Biochemist: The target is the bacterial small ribosomal subunit protein bS18.

Target sequence: MALKKDKRPKREKRTPVPRNCYFKQTGTKPDYKDVLVLKRFINERGKIIPQKYSGLTAKNQRLLAIEIKKARYMGLLPYTDRHAL

Starting minibinder: SRIRRMVRRNIENLGIVGELAMESMERLDRDKESLSDEEIRRRLEKINRKMEVFREIVREFREFIRRELAQ

Predicted structure:
């Protein structure tokens, strides 16, 4: 007796890393005051998305990290939900 | 257009930062009777940081307006 094939939700396939940097595409720079933009690069635990998943240039990834840390200091973004060393 | 994007971006950023500052002020107002003066000062410092960001966004937006009107 054949059981009906079960269509399980497929684990989301890893998407290709975006080839174009958001900041290059928009002609903007990472900016700590631009909270909604910065939130695009932070996961649900408050950690900055690694470069291989963000698609940003190395320069803009470094600048993004600086601006996110500024935003955290200014109280605009949460700190990470990480365990202390 | 670029002008429309810049206007929207500035309005959104002011709204977000303003709301965060107001939420912090409201929390302090609720909590103040149970806080020491030093704890209140620390809360005020955090509020002031958000107010500094708000002022910077306003300054940058006024500069943008000034440049657009000069054309």
């Amino acid at each position: 007796m054949a059981l009906k094939k079960d269509k399980r939700p497929k684990r989301e396939k890893r998407t290709p890393v975006p080839r174009n940097c958001y900041f290059k595409q928009t002609g903007t720079k990472p900016d700590y005051k631009d909270v909604l933009v910065l939130k695009r690069f932070i996961n649900e635990r408050g950690k900055i998305i690694p470069q291989k998943y963000s698609g940003l240039t190395a320069k803009n990834q470094r600048l993004l990290a600086i601006e996110i840390k500024k935003a955290r200091y200014m109280g605009l973004l949460p700190y990470t939900d990480r365990h202390a060393l | 257009s670029r002008i429309r994007r810049m206007v929207r971006r500035n309005i959104e950023n002011l709204g977000i930062v303003g709301e965060l500052a107001m939420e912090s002020m409201e929390r302090l107002d609720r909590d103040k009777e149970s806080l020491s003066d030093e704890e209140i000062r620390r809360r005020l410092e955090k509020i002031n940081r958000k107010m500094e960001v708000f002022r910077e966004i306003v300054r940058e937006f006024r500069e943008f307006i000034r440049r657009e009107l000069a054309q």

Structural biologist: All the structures and outcomes here are computed predictions, untested by experiment.

Biochemist: What does the first step, Arg49Lys/Lys50Arg, do?

Structural biologist: Computed binding goes up, making this the incumbent, the design that further replacements build on. In the binder's second helix, Lys49 still packs against target Tyr73 and Met74 and hydrogen-bonds to the Tyr73 backbone, though arginine's other bond to that tyrosine is lost. Binder Arg50 hydrogen-bonds to the backbone of target Gly75, where lysine only packed. That bond may explain the gain, but the replacements come together.

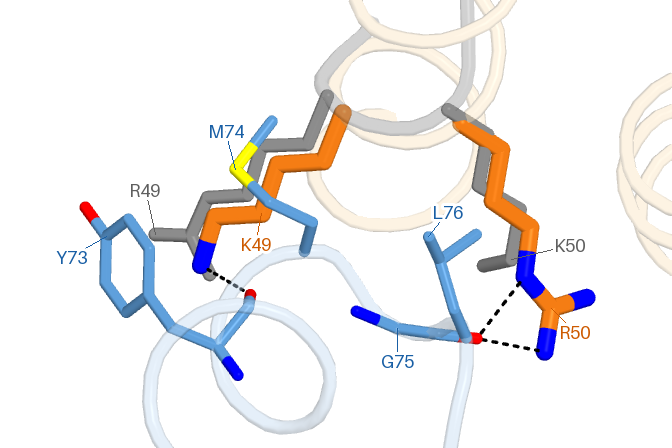
Arg49Lys/Lys50Arg, with old side chains in gray, new ones in orange, and target Tyr73, Met74, Gly75 and Leu76 in blue. Dashes in these pictures mark polar contacts in a single prediction; the discussion ignores those that don't recur across predictions.

Biochemist: What about Val53Trp, a turn along that helix?

Structural biologist: Predicted binding is sharply reduced, so valine stays. Binder Val53 nestles among target Tyr32, Lys33, Met74 and Leu76. With tryptophan, the binder cannot be placed reliably, which suggests that the large ring does not fit there.

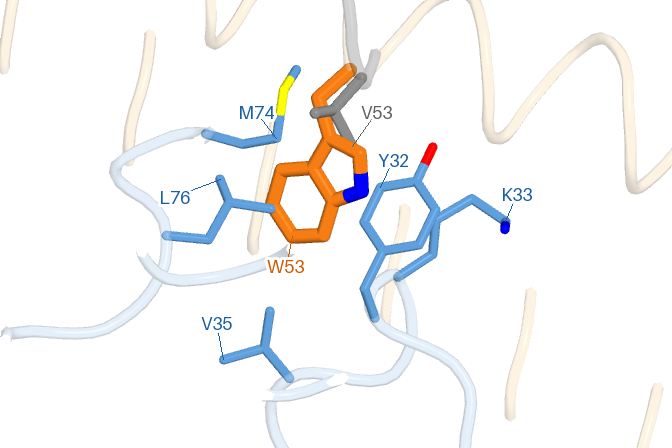
Val53Trp among target Tyr32, Lys33, Val35, Met74 and Leu76.

Biochemist: How does Ser24Pro/Asn48Arg fare?

Structural biologist: It scores far below the incumbent and is dropped. Neither binder Ser24, in the first helix, nor Asn48, in the second, has a steady target contact, yet the variant has no dependable docked arrangement. Proline lacks the backbone hydrogen that helices rely on and may distort the fold, although Arg48 could also contribute.

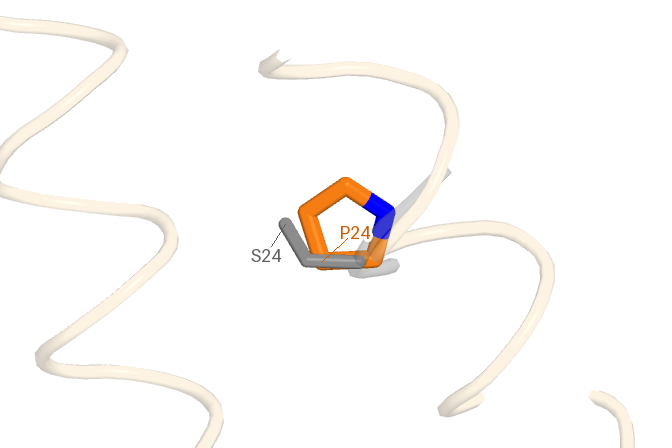
Ser24Pro, with no target residue near enough to draw.

Biochemist: And reversing a charge with Glu45Arg?

Structural biologist: That is predicted to be neutral, and the incumbent keeps Glu45. Neither side chain at this second-helix position consistently reaches the target, which probably explains the indifference.

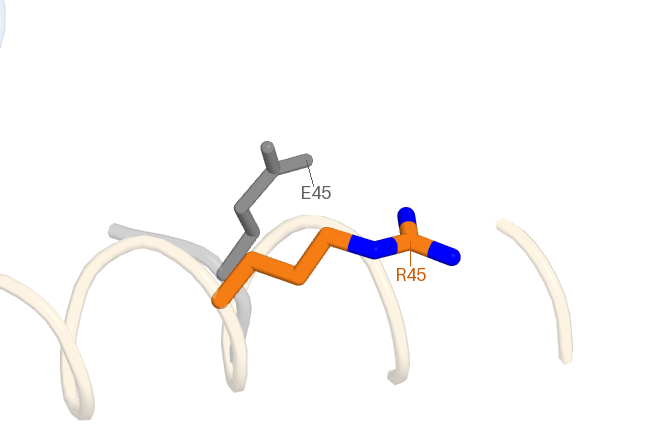
Glu45Arg, with no target residue within drawing range.

Biochemist: What comes of Ile16Val/Ala21Ile in the first helix?

Structural biologist: The pair outperforms the incumbent in silico, and both are carried forward. Binder Val16 rests against target Val35 and Leu36 just as isoleucine does, a hydrophobic match in either case. Binder position 21 makes no lasting target contact before or after. The contacts don't explain the gain or show which replacement supplies it.

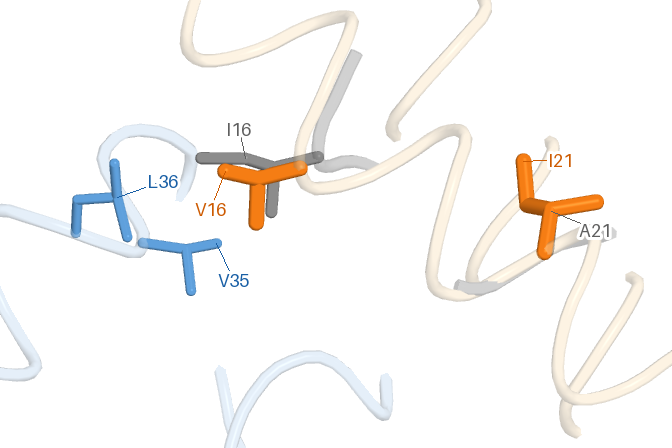
Ile16Val/Ala21Ile, shown with target Val35 and Leu36.

Biochemist: What happens with Arg50Asn?

Structural biologist: Computed binding goes down, so Arg50 remains. Asparagine hydrogen-bonds to the backbone of target Met74 instead of Gly75, and binder Asn13 gains a bond to the backbone of target Lys33. These apparently do not make up for arginine's reach, its charge or its bond to Gly75.

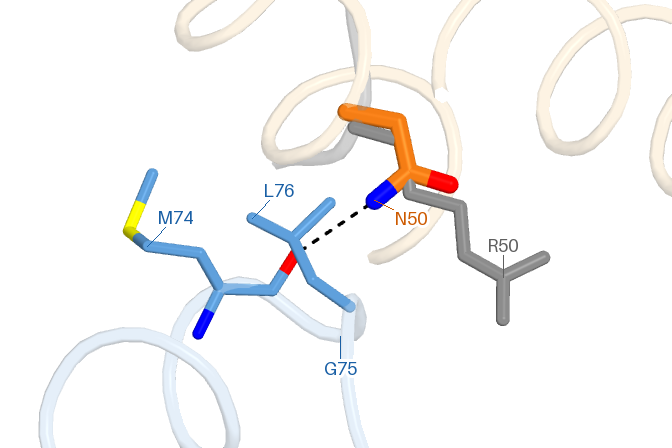
Arg50Asn beside target Met74, Gly75 and Leu76.

Biochemist: And the step with Asn13Met/Arg50Val?

Structural biologist: It is predicted to be strongly deleterious, and neither is kept. In the first helix, binder Met13 lies against target Lys33 and Asp34 without asparagine's hydrogen bond to Asp34. Binder Val50 loses the bond to target Gly75 and only grazes Met74 and Leu76, while binder Val17 comes away from target Leu76. Losing both polar links is a plausible cause, but this step cannot apportion the cost.

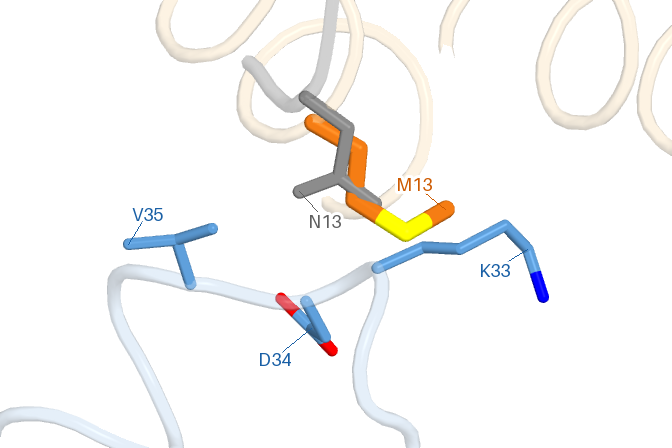
Asn13Met beside target Lys33, Asp34 and Val35.

Biochemist: What does Ile40Val do?

Structural biologist: Predicted binding is essentially unchanged, and the incumbent stands. This second-helix position has no regular contact with the target in either form, and the binder seems to tolerate losing a methyl group there.

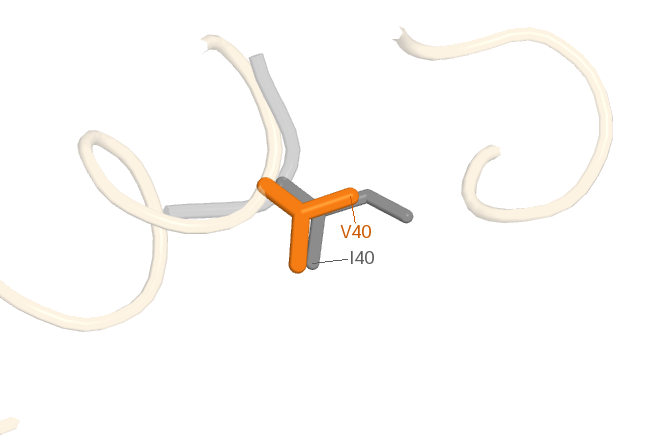
Ile40Val, with no target residue close enough to appear.

Biochemist: How about Lys49Phe?

Structural biologist: It underperforms badly in silico and is set aside. Binder Lys49 offers a flexible carbon chain to target Tyr73 and Met74, plus a hydrogen bond to the Tyr73 backbone. Phenylalanine's rigid ring cannot donate that bond, which may matter, but the variant's placement is too uncertain to assign new contacts.

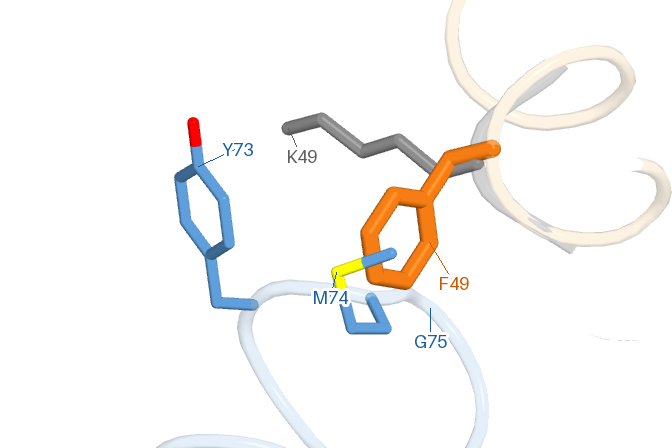
Lys49Phe laid onto the earlier design's pose, with target Tyr73, Met74 and Gly75.

Biochemist: And Arg5His, early in the first helix?

Structural biologist: It scores about level with the incumbent and is not adopted. Binder Arg5 only brushes target Thr26, and histidine makes no steady contact, so that touch appears to contribute little.

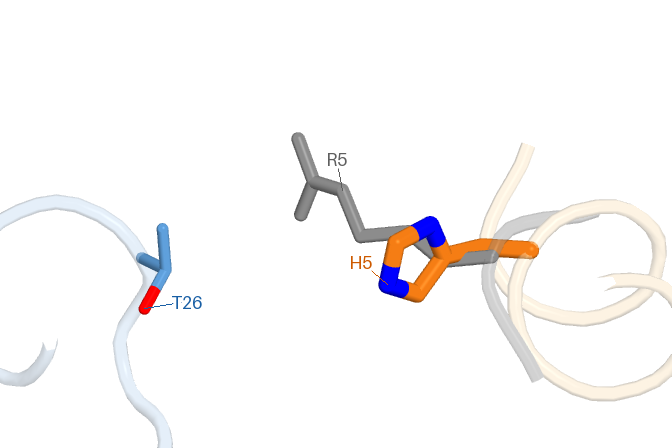
Arg5His near target Thr26.

Biochemist: What is the result for Arg50Tyr?

Structural biologist: Computed binding goes down steeply, so arginine stays. Tyrosine leans on target Gly75 and Leu76 but lacks the backbone hydrogen bond. Binder Val17 and Leu20 both lose their packing against target Leu76, although binder Arg5 settles against target Thr26. The ring may be crowding the first helix away from Leu76.

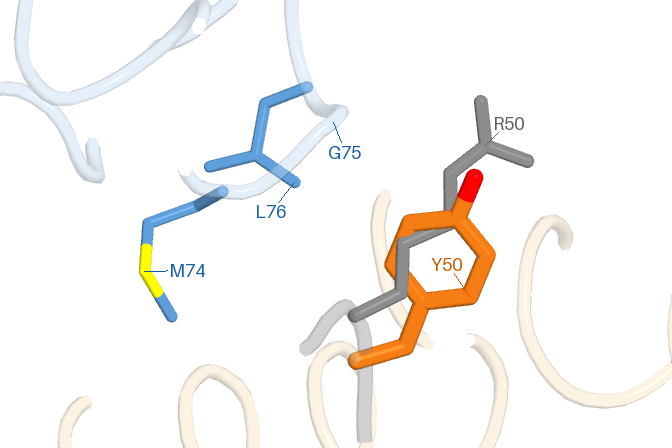
Arg50Tyr with target Met74, Gly75 and Leu76.

Biochemist: Where does Val16Ala/Met51Leu land?

Structural biologist: It scores below the incumbent, and both replacements are discarded. Binder Ala16 still meets target Leu36 but no longer reaches Val35. Binder position 51, in the second helix, has no persistent target contact either way. The lost hydrophobic packing is the likelier cause, though Met51Leu is not tested separately.

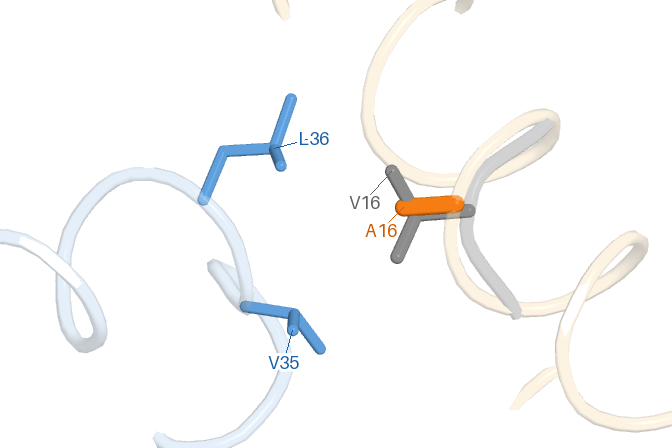
Val16Ala next to target Val35 and Leu36.

Biochemist: What about Lys46Leu?

Structural biologist: It is predicted to be beneficial and becomes part of the incumbent. Lysine and leucine at this second-helix position both just skim target Gly75, so the contacts offer no explanation. Leucine might steady the helix, but that is conjecture.

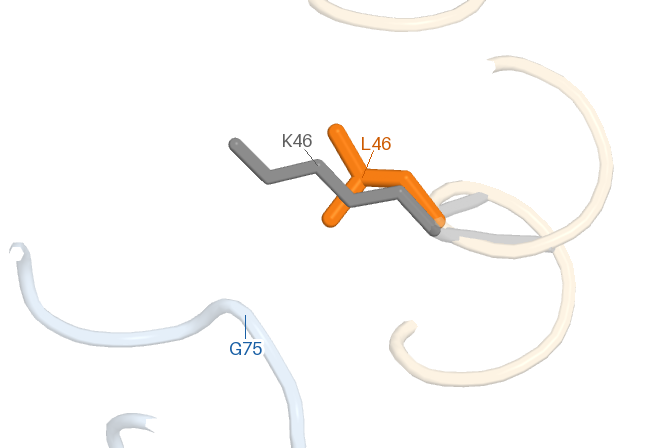
Lys46Leu near target Gly75.

Biochemist: How does Arg9Met/Glu60Asp compare?

Structural biologist: Predicted binding is reduced, and the incumbent holds. Binder Arg9, in the first helix, forms salt bridges with target Asp31 and Asp34, whereas uncharged methionine hardly reaches Asp34. In the second helix, binder Asp60 keeps the salt bridge to target Lys33 and no longer sits near the like-charged Asp31. That points to the lost arginine as the cost, without isolating it.

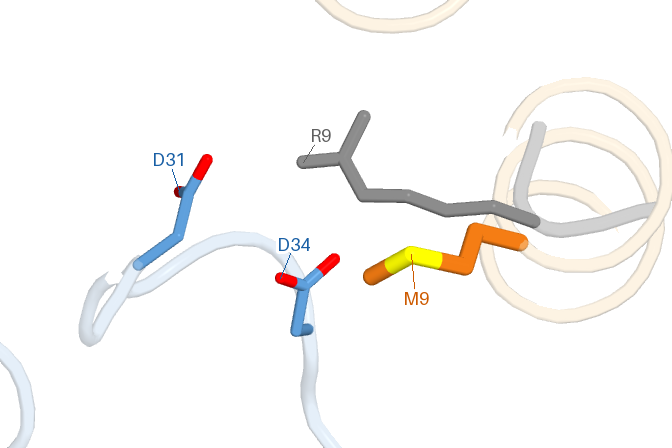
Arg9Met with target Asp31 and Asp34.

Biochemist: And Glu60Tyr?

Structural biologist: It underperforms the incumbent in silico, so Glu60 is retained. Tyrosine makes no stable target contact, which removes the like-charge pairing with target Asp31 but also the salt bridge to Lys33. Binder Arg9 loses its bridge to target Asp31, and binder Val53 its packing against target Tyr32. Binder Asn13 gains packing against target Asp34 and a bond to the Val35 backbone, seemingly too little to compensate.

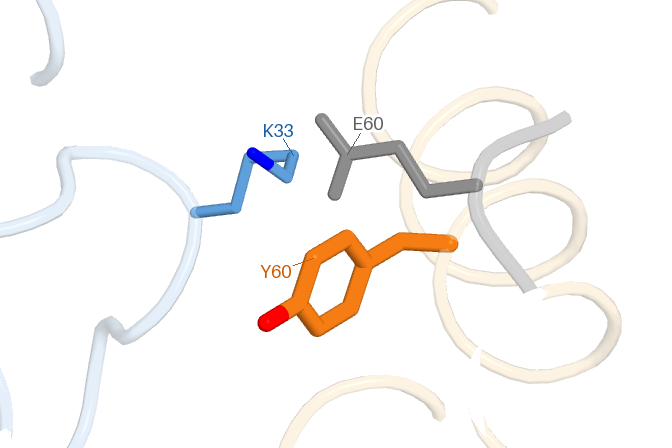
Glu60Tyr near target Lys33.

Biochemist: What does Asn13Leu do?

Structural biologist: Predicted binding is greatly reduced, and the replacement is rejected. Binder Leu13 presses against target Asp34 but cannot hydrogen-bond to it, while binder Val53 picks up contact with target Lys33. As with methionine at this position, a nonpolar group probably leaves the aspartate short of a polar partner.

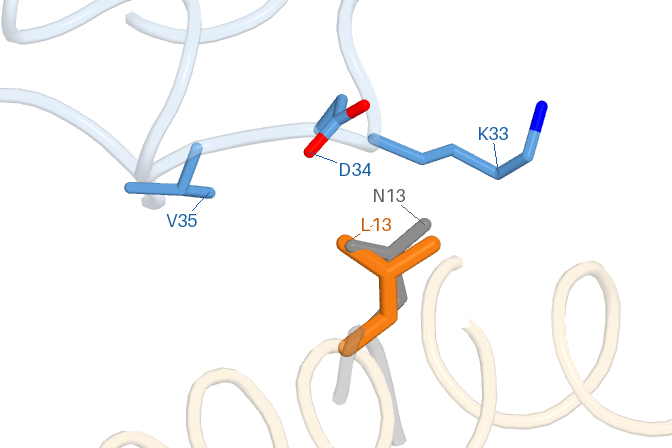
Asn13Leu beside target Lys33, Asp34 and Val35.

Biochemist: Which design comes out best overall?

Structural biologist: The one carrying Ile16Val/Ala21Ile/Lys46Leu/Arg49Lys/Lys50Arg. It scores far above the starting design in silico, and its interface is predicted with confidence.

Final sequence: SRIRRMVRRNIENLGVVGELIMESMERLDRDKESLSDEEIRRRLELINKRMEVFREIVREFREFIRRELAQ

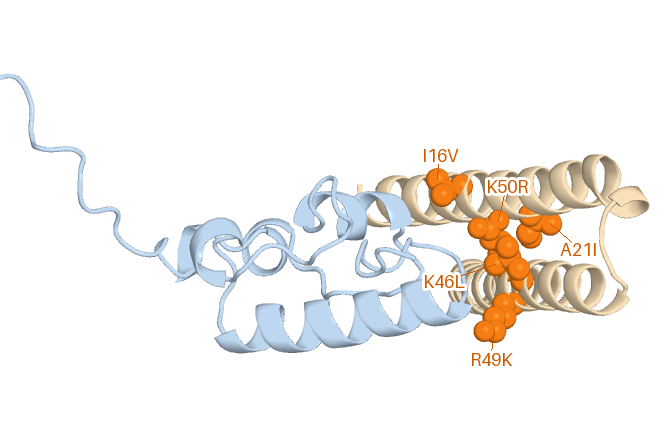
The whole final complex, with the target in pale blue, the binder in pale orange and side chains that differ from the start as orange spheres.

Biochemist: So what does this target want from a binder?

Structural biologist: The predictions favor polar partners for the target's charged loop: binder Arg9 for Asp31 and Asp34, binder Asn13 to hydrogen-bond to Asp34, and an acidic side chain at binder position 60 for Lys33. Binder Glu56 and Ile57 also pack against that lysine.

For the hydrophobic surfaces, they favor moderately sized aliphatic groups. Binder Val16 covers target Val35 and Leu36, binder Val17 and Leu20 meet target Leu76, and binder Val53 fits among target Tyr32, Met74 and Leu76. Long, positively charged donors suit the nearby backbone, with binder Lys49 bonding to target Tyr73 and binder Arg50 to target Gly75. Leucine is preferred to lysine at binder position 46, for unclear reasons.

On the binder, the predictions argue against aromatic rings at 49, 50, 53 and 60, nonpolar side chains at 13, and shortening Arg50 to asparagine. Less certainly, since these come from paired replacements, they disfavor alanine at 16, proline at 24 and removing the charge at 9. The replacements tried at 5, 40 and 45 make little predicted difference.